A leucine on one helix of the target lies at the centre of this binding site, where side chains from several parts of the nanobody converge. The target is a RelE family toxin of a type II toxin-antitoxin system from Desulfovibrionaceae, possibly a single domain of the protein. All structures and outcomes here are computed, so every statement about binding is a prediction from a scored model of the interface, with no measurement behind it.

Target sequence: MAARHWKVRFSNKAAKQAGKLPQHIRDSLLTLATDMELSGPMQPSWRNFSKMRNKRGEYYHCHLNGGKPRYVAVWTVADNTVRIIEVIYAGSHENADYRRLD

Starting nanobody, 117 residues: QVQLQESGGGLVQPGGSLRLSCAASGFTISTYYLRWYRQAPGEEREFVAFISDTGDSINYADSVKGRFTISRDNGKNTLYLQMNSLKPEDTAVYFCVALNFYVESSWGQGTQVTVSS

Structure prediction before any mutation:
């Protein structure tokens, strides 16, 4: 059995958003998900990676592309004990609701 | 039960060829993105090749471009990796991965490829 340290899942909202993304952005998003399975929620090699906090706790963000429209992914650690990461947003930068989590 | 099983590994001389297969059971691969990864002893797992669910997007690690070819046969529910011009640095356990946005990824158990004279 191959060793991996994390499970990555998509919220129902994020999975639906992912289905609407352009092909090359979907490819990037799945690459990010696999990178997180292998090395966890900290992804500093990804464009514009940041770890942030709001009233709900810590969340993570990166850009999925360098061009326009700008696409982003947002994820949280859903359970640190059993090492579950949940992608909660995958879509355009301007529609990212994570900025209104309060 | 969702399973992926790799086969086709073995010992081959430098410059030789192998074809790896990854057979899926318990699900159909047609809506899945499929990937090959490899891992040499004591090293981190490394990306090798990627094919999208439609087959329209294919990518390779720079170290294998021009030598390896990924393909899928949805009718046989199987992913392939054709490996040509093999080098000692290709020696590794090769894993297939199936993923999409709705379920957890599935990883195979791996098949050993050894390139040695």
């Amino acid at each position: 059995m191959a060793a991996r340290h994390w499970k990555v899942r998509f919220s129902n909202k994020a999975a639906k958003q992912a289905g609407k993304l352009p092909q090359h952005i979907r490819d990037s998003l799945l690459t990010l998900a696999t990178d997180m399975e292998l090395s966890g929620p900290m992804q500093p090699s990804w464009r514009n990676f940041s770890k942030m906090r709001n009233k709900r706790g810590e969340y993570y963000h990166c850009h999925l592309n360098g061009g326009k429209p700008r696409y982003v992914a947002v994820w949280t650690v859903a359970d640190n004990t059993v090492r579950i990461i949940e992608v909660i947003y995958a879509g355009s930068h301007e529609n990212a609701d994570y900025r209104r989590l309060d | 039960q969702v399973q992926l099983q790799e086969s086709g590994g073995g010992l081959v001389q430098p410059g030789g060829s192998l074809r790896l297969s990854c057979a899926a059971s318990g699900f159909t691969i047609s809506t899945y993105y499929l990937r090959w990864y490899r891992q040499a002893p004591g090293e981190e797992r490394e990306f090798v090749a990627f094919i999208s669910d439609t087959g329209d997007s294919i990518n390779y690690a720079d170290s294998v471009k021009g030598r390896f070819t990924i393909s899928r046969d949805n009718g046989k529910n199987t992913l392939y990796l054709q490996m040509n011009s093999l080098k000692p640095e290709d020696t590794a356990v090769y894993f297939c991965v199936a993923l999409n946005f709705y379920v957890e990824s599935s990883w195979g158990q791996g098949t050993q490829v050894t390139v040695s004279s």

Numbering runs sequentially along each chain rather than by an antibody scheme. The central leucine is target L30, and its helix also presents Q23, R26, D27, T31, T34 and E37. Target F10, on a strand, forms a hydrophobic patch with A15, A18, L29 and L30. The nanobody covers this surface with all three CDRs and part of its framework. Each variant carries one substitution and is compared with the reference, the best design up to that point.

## Variant 1: E104P

Binder E104, in CDR3, rests against target K7 in the starting design. Its replacement by proline brings a large predicted loss, and the complex can no longer be modelled with confidence. Proline removes a negative charge beside a lysine and restricts the backbone, and either effect could be responsible. The starting design remains the reference.

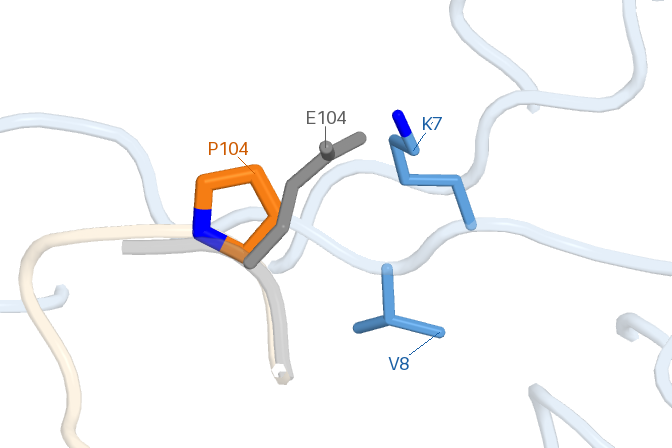
E104P near target K7 and V8, with the old side chain in gray, the new one in orange and target residues in blue. These views use one predicted model apiece and draw its polar contacts as dashes; the text goes by what most predictions agree on, which may be fewer bonds.

## Variant 2: S105F

Binder S105, also in CDR3, hydrogen-bonds to target R4 and E37. Phenylalanine here is predicted to be helpful, and S105F enters the reference. The ring gives up those bonds and lies against target F10, A33 and E37. Elsewhere, binder Y33 loses its hydrogen bond to target Q23, and binder R45 and F95 leave target A2. Extending aromatic contact to F10 and the helix apparently outweighs all of this.

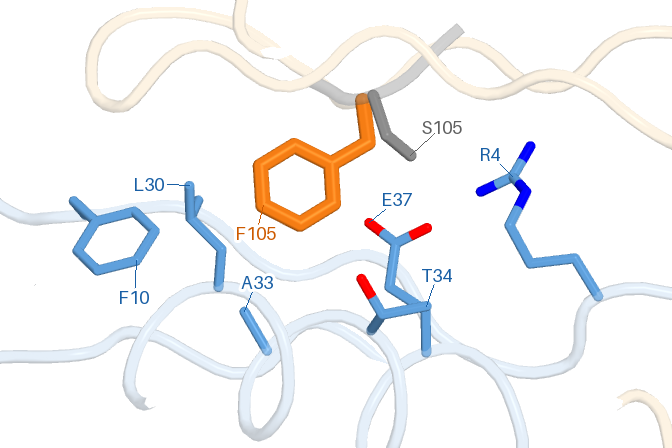
S105F with target R4, F10, L30, A33, T34 and E37.

## Variant 3: F50H

In CDR2, binder F50 sets its ring against target D27. The histidine variant is superior by the score and becomes the reference. H50 keeps the contact and adds a hydrogen bond to D27. A ring that can donate to a carboxylate plausibly suits this spot better than a purely hydrocarbon one, although the bond need not be the whole explanation.

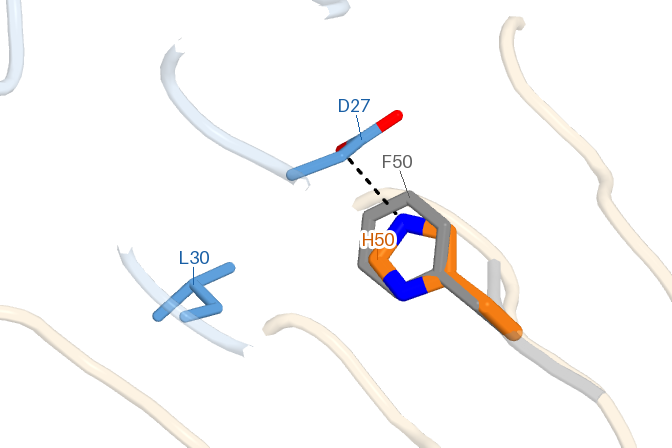
F50H with target D27 and L30.

## Variant 4: L99A

Binder L99, in CDR3, covers target L30 and T34. Shortening it to alanine is predicted to be harmful, so leucine stays. A99 only grazes L30, and binder R35 loses both its contact with L30 and its hydrogen bond to the backbone of target D27. The leucine probably fills a nonpolar space over the helix and helps to position R35.

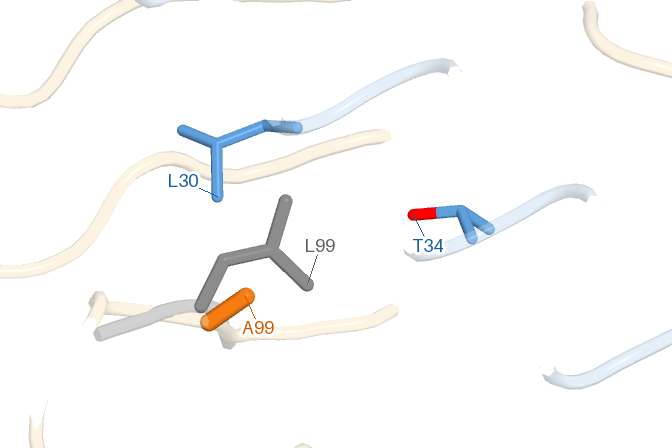
L99A with target L30 and T34.

## Variant 5: Y102V

The CDR3 tyrosine Y102 leans on target A15. With valine in its place, the design is inferior by the score and is set aside. V102 makes no consistent contact with the target, most likely because its short, branched side chain cannot span the distance that the ring does.

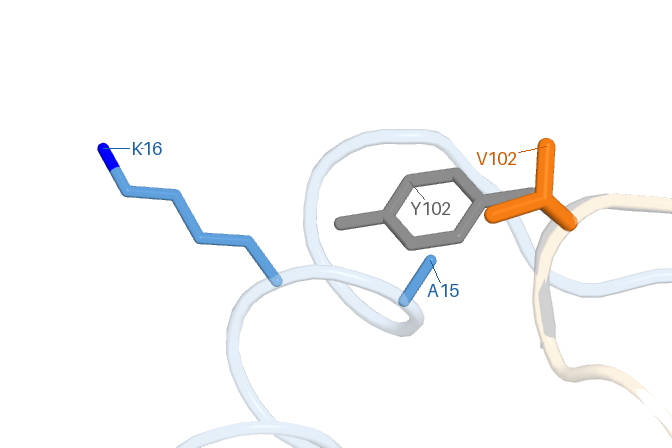
Y102V with target A15 and K16.

## Variant 6: F101G

Binder F101 reaches from CDR3 into a pocket lined by target F10, A15, A18, R26, L29 and L30. Glycine, which removes the side chain altogether, is predicted to be very harmful and is not kept. No reliable binding geometry emerges. With the pocket empty and the loop more flexible, the nanobody has presumably lost its main hydrophobic anchor.

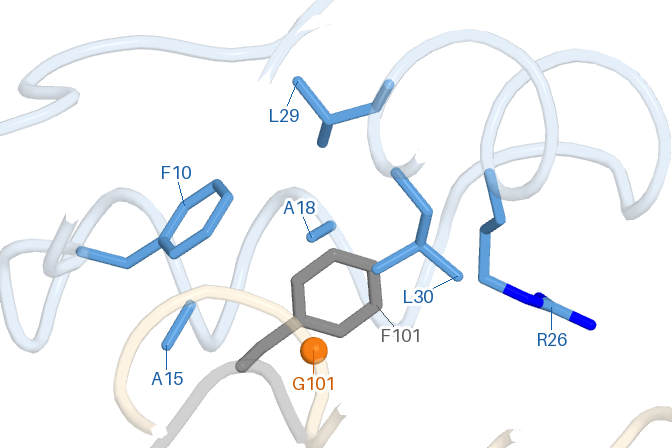
F101G, superimposed on the earlier design's pose, with target F10, A15, A18, R26, L29 and L30.

## Variant 7: S52P

Binder S52, in CDR2, just brushes target Q23. Proline is predicted to be harmless but offers no advantage, and the reference is unchanged. P52 sits more firmly against Q23, which suggests that a little extra contact at this edge of the site counts for little.

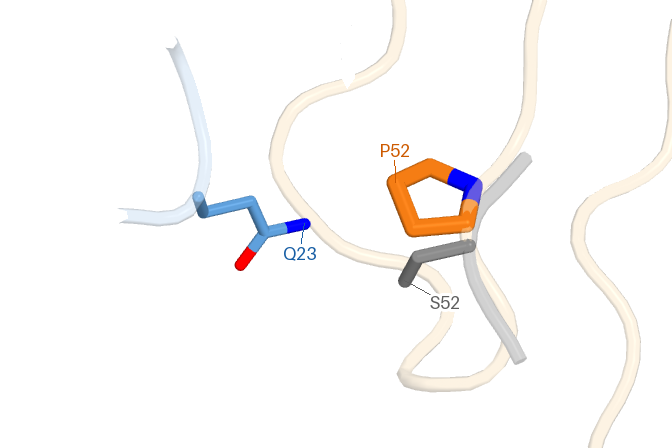
S52P with target Q23.

## Variant 8: E104R

In the current reference, binder E104 both touches target K7 and forms a salt bridge with it. The arginine variant is far inferior by the score and is discarded. Its placement on the target is too uncertain for contacts to be assigned. Reversing the charge removes the salt bridge and would bring two positive groups together, a likely source of the loss.

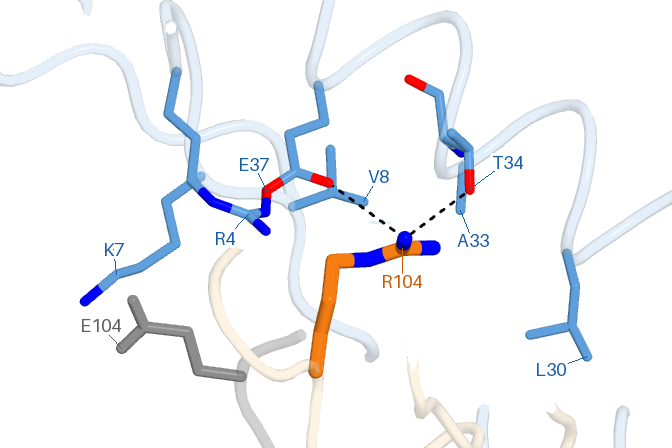
E104R with target R4, K7, V8, L30, A33, T34 and E37.

## Variant 9: F105Q

Binder F105 now lies across target F10, A33, T34 and E37. Glutamine produces a large predicted loss, and phenylalanine is retained. Q105 hydrogen-bonds to T34 and touches T34 and E37, but leaves F10 and A33. Meanwhile, binder Y37 loses its own hydrogen bond to T34, and binder L99 its contact with that residue. The new bond thus seems merely to replace an existing one, while the aromatic contact is forfeited.

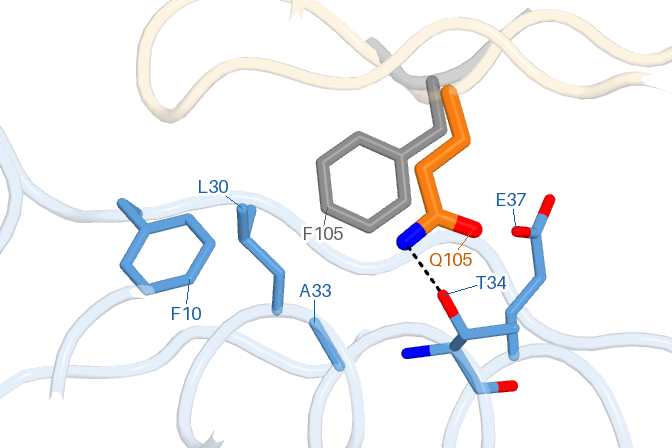
F105Q with target F10, L30, A33, T34 and E37.

## Variant 10: E104P

Proline is placed at binder position 104 again, now alongside H50 and F105, where the glutamate is salt-bridged to target K7. The substitution is predicted to be very harmful and is rejected. Once more the model cannot settle on a complex, so the contacts gained elsewhere do not appear to compensate for losing the acid and constraining the loop.

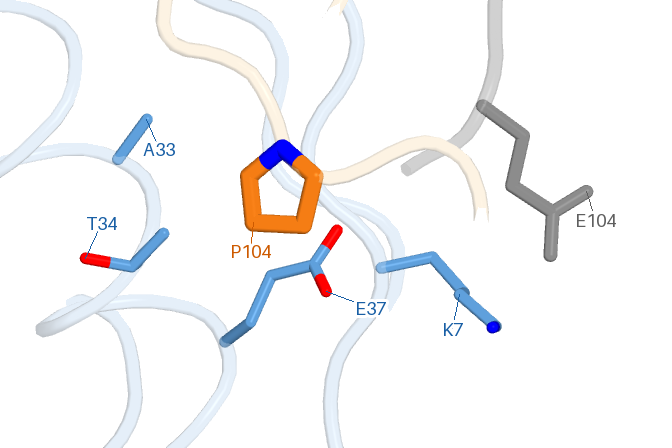
E104P, overlaid on the earlier design's pose, with target K7, A33, T34 and E37.

## Variant 11: F105S

This substitution returns binder position 105 to serine, removing the ring from target F10, A33, T34 and E37. The result is a predicted loss, and F105 stays. Serine recovers its hydrogen bonds to target R4 and E37, but the Y37 hydrogen bond and the L99 contact from the binder to target T34 disappear. Those recovered bonds may explain why serine costs less than glutamine.

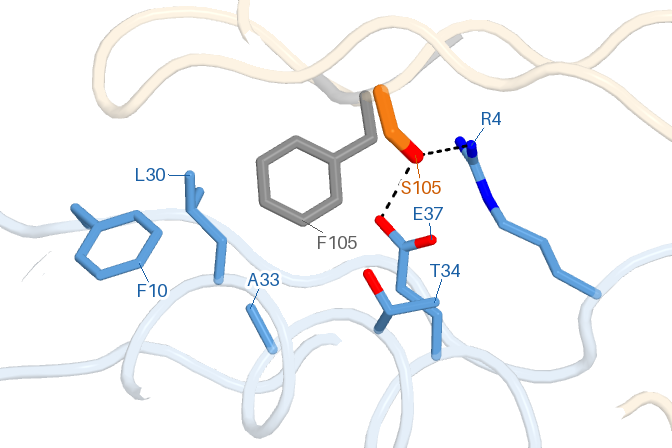
F105S with target R4, F10, L30, A33, T34 and E37.

## Variant 12: F105L

Leucine offers a smaller, aliphatic alternative to binder F105 and its contacts with target F10, A33, T34 and E37. It proves far inferior by the score and is not carried forward. L105 still meets T34 and E37 but misses F10 and A33, and the salt bridge between binder E104 and target K7 is lost. Hydrophobicity alone seems insufficient, since leucine provides neither the reach of phenylalanine nor the hydrogen bonds of serine.

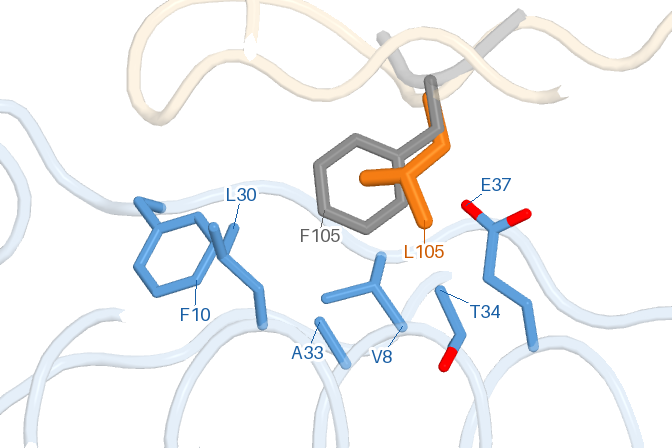
F105L with target V8, F10, L30, A33, T34 and E37.

## Variant 13: L99D

Aspartate replaces binder L99, the residue covering target L30 and T34. The predicted loss is large, and leucine remains. No dependable model of the complex results. Like alanine, aspartate withdraws nonpolar surface, but it would also bury a charge against L30, which probably accounts for the heavier penalty.

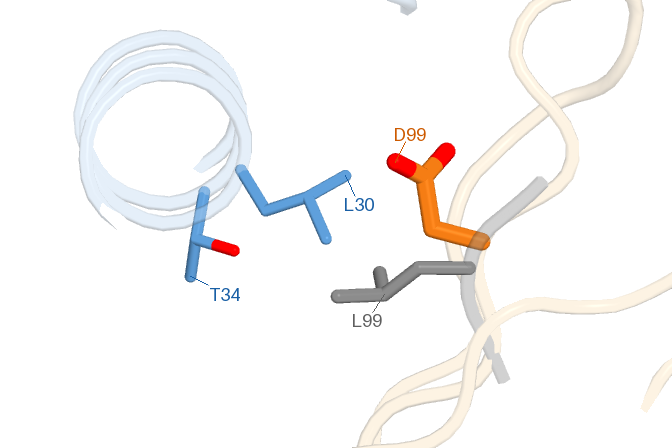
L99D with target L30 and T34.

## Variant 14: E104I

Here binder E104, the salt-bridge partner of target K7, becomes isoleucine. This is predicted to be very harmful, and the reference stands. The binding geometry is again unresolved. Isoleucine has neither the backbone ring of proline nor the positive charge of arginine, so the simplest common explanation for the losses is the missing glutamate itself.

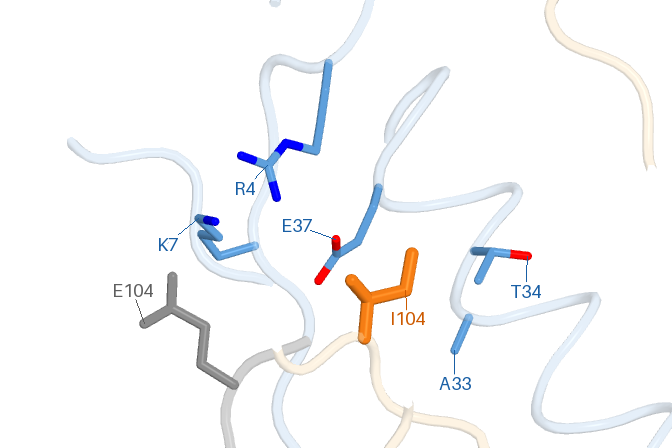
E104I, superimposed on the earlier design's pose, with target R4, K7, A33, T34 and E37.

## Variant 15: N100S

Binder N100 lies in CDR3 between L99 and F101, with no persistent contact to the target. Serine yields a predicted gain, and N100S joins the reference. S100 makes only a glancing contact with target F10, too little to explain the result. The smaller side chain may favor the loop's bound shape, but this is conjecture.

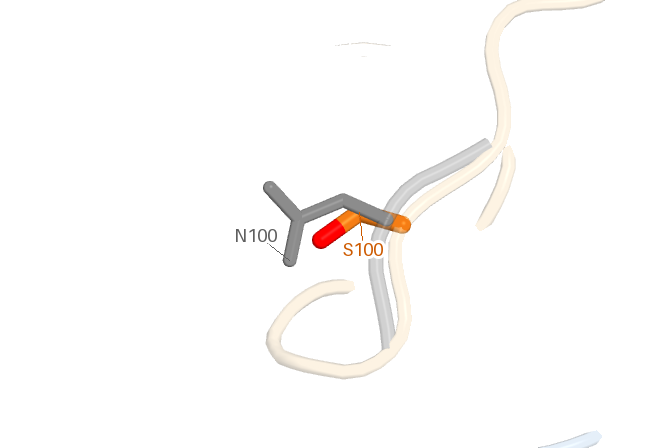
N100S, with no target residue near enough to be drawn.

## Variant 16: F101N

Asparagine takes the place of binder F101 in the pocket of target F10, A15, A18, R26, L29 and L30. The variant is far inferior by the score and is dropped. As with glycine, the nanobody cannot be placed with confidence. A small polar amide would fill the pocket poorly and find few partners on its largely nonpolar walls.

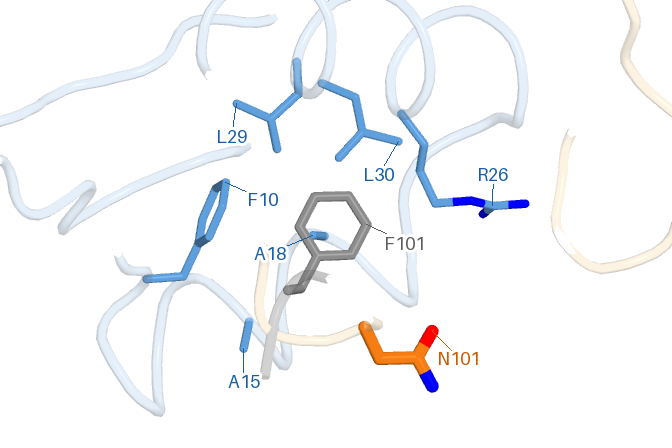
F101N, overlaid on the earlier design's pose, with target F10, A15, A18, R26, L29 and L30.

## Variant 17: H50W

Binder H50 touches target D27 and hydrogen-bonds to it. Tryptophan is predicted to be harmless, scoring about level with the reference, which keeps histidine. W50 stays against D27 without the hydrogen bond, and binder Y37 no longer nestles against target T34. The bond to D27 therefore appears dispensable, perhaps because the larger ring compensates with its surface.

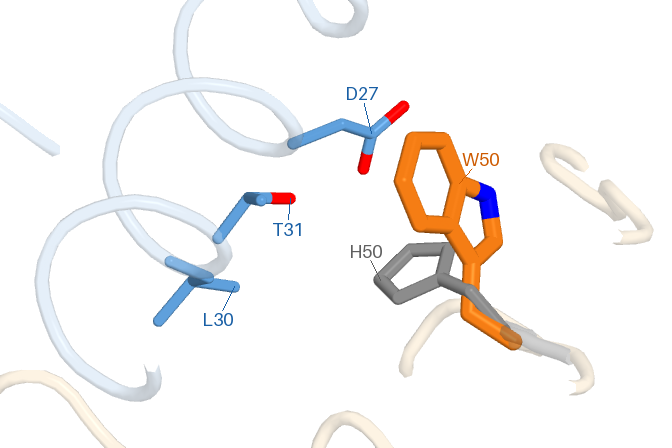
H50W with target D27, L30 and T31.

## Variant 18: N59H

Binder N59, in CDR2, is at the very limit of contact with target D27. Histidine brings neither a predicted gain nor a loss and is not adopted. H59 does rest against D27, but that aspartate already has hydrogen bonds from binder H50 and S57 and may have little more to offer.

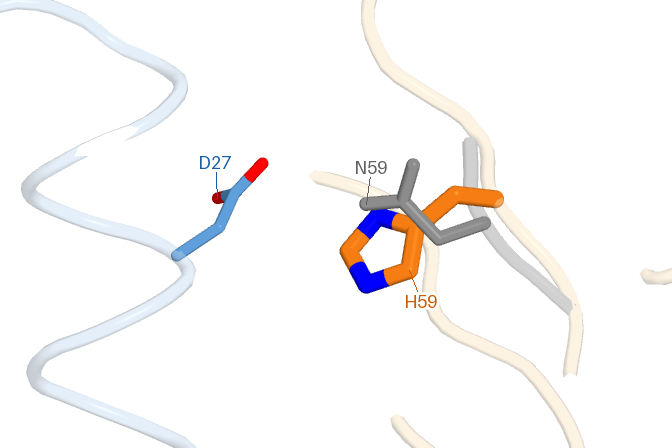
N59H with target D27.

## Variant 19: F101Y

Tyrosine adds a hydroxyl to binder F101, which occupies the pocket of target F10, A15, A18, R26, L29 and L30. The substitution is predicted to be harmful, though less so than glycine or asparagine, and phenylalanine is kept. Y101 preserves most of the contacts and hydrogen-bonds to the backbone of R26. That bond presumably fails to repay the cost of fitting a polar group into a snug hydrophobic space.

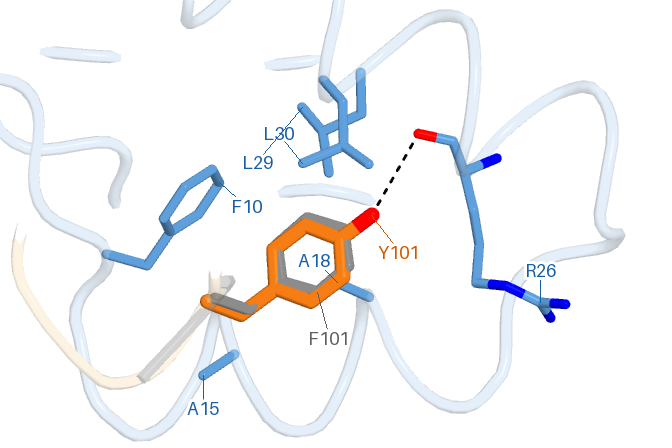
F101Y with target F10, A15, A18, R26, L29 and L30.

## The final design and what the site favors

The best design is variant 15, which combines F50H, N100S and S105F. It is far superior to the starting nanobody by the score, and its interface is modelled with confidence.

Final sequence: QVQLQESGGGLVQPGGSLRLSCAASGFTISTYYLRWYRQAPGEEREFVAHISDTGDSINYADSVKGRFTISRDNGKNTLYLQMNSLKPEDTAVYFCVALSFYVEFSWGQGTQVTVSS

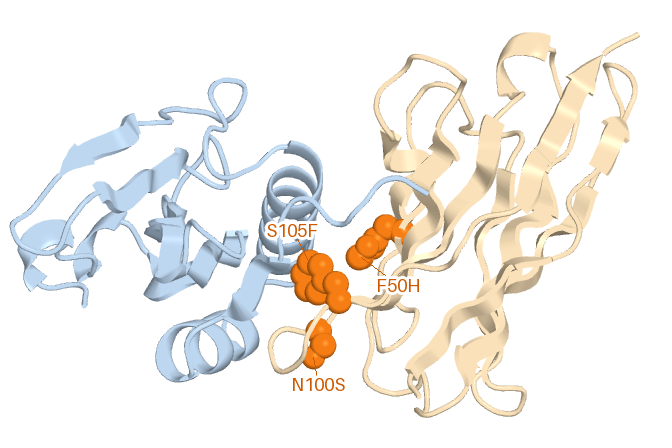
The final complex, with the target in pale blue, the binder in pale orange and the side chains that differ from the start as orange spheres.

The predictions favor an interface carried chiefly by CDR3. Phenylalanine is preferred at binder position 101, in the pocket around target F10, L29 and L30, and again at 105, reaching from F10 to A33, T34 and E37. Leucine at 99 covers target L30 and T34, glutamate at 104 pairs with target K7, and tyrosine at 102 extends to target A15. Serine is favored over asparagine at 100, for reasons the contacts leave open.

Around this core, binder Y33, R35, Y37, S57 and W107 hydrogen-bond along the target helix from R26 to E37, although their individual contributions are untested. CDR2 appears more tolerant: histidine or tryptophan serves at 50 beside target D27, and added contact at 52 or 59 makes little difference.

The models argue against shrinking the hydrophobic side chains of CDR3, placing polar or charged groups at 99 or 101, and removing the acid opposite K7. On this target, a new hydrogen bond is not predicted to make up for disturbing a well-fitted phenylalanine.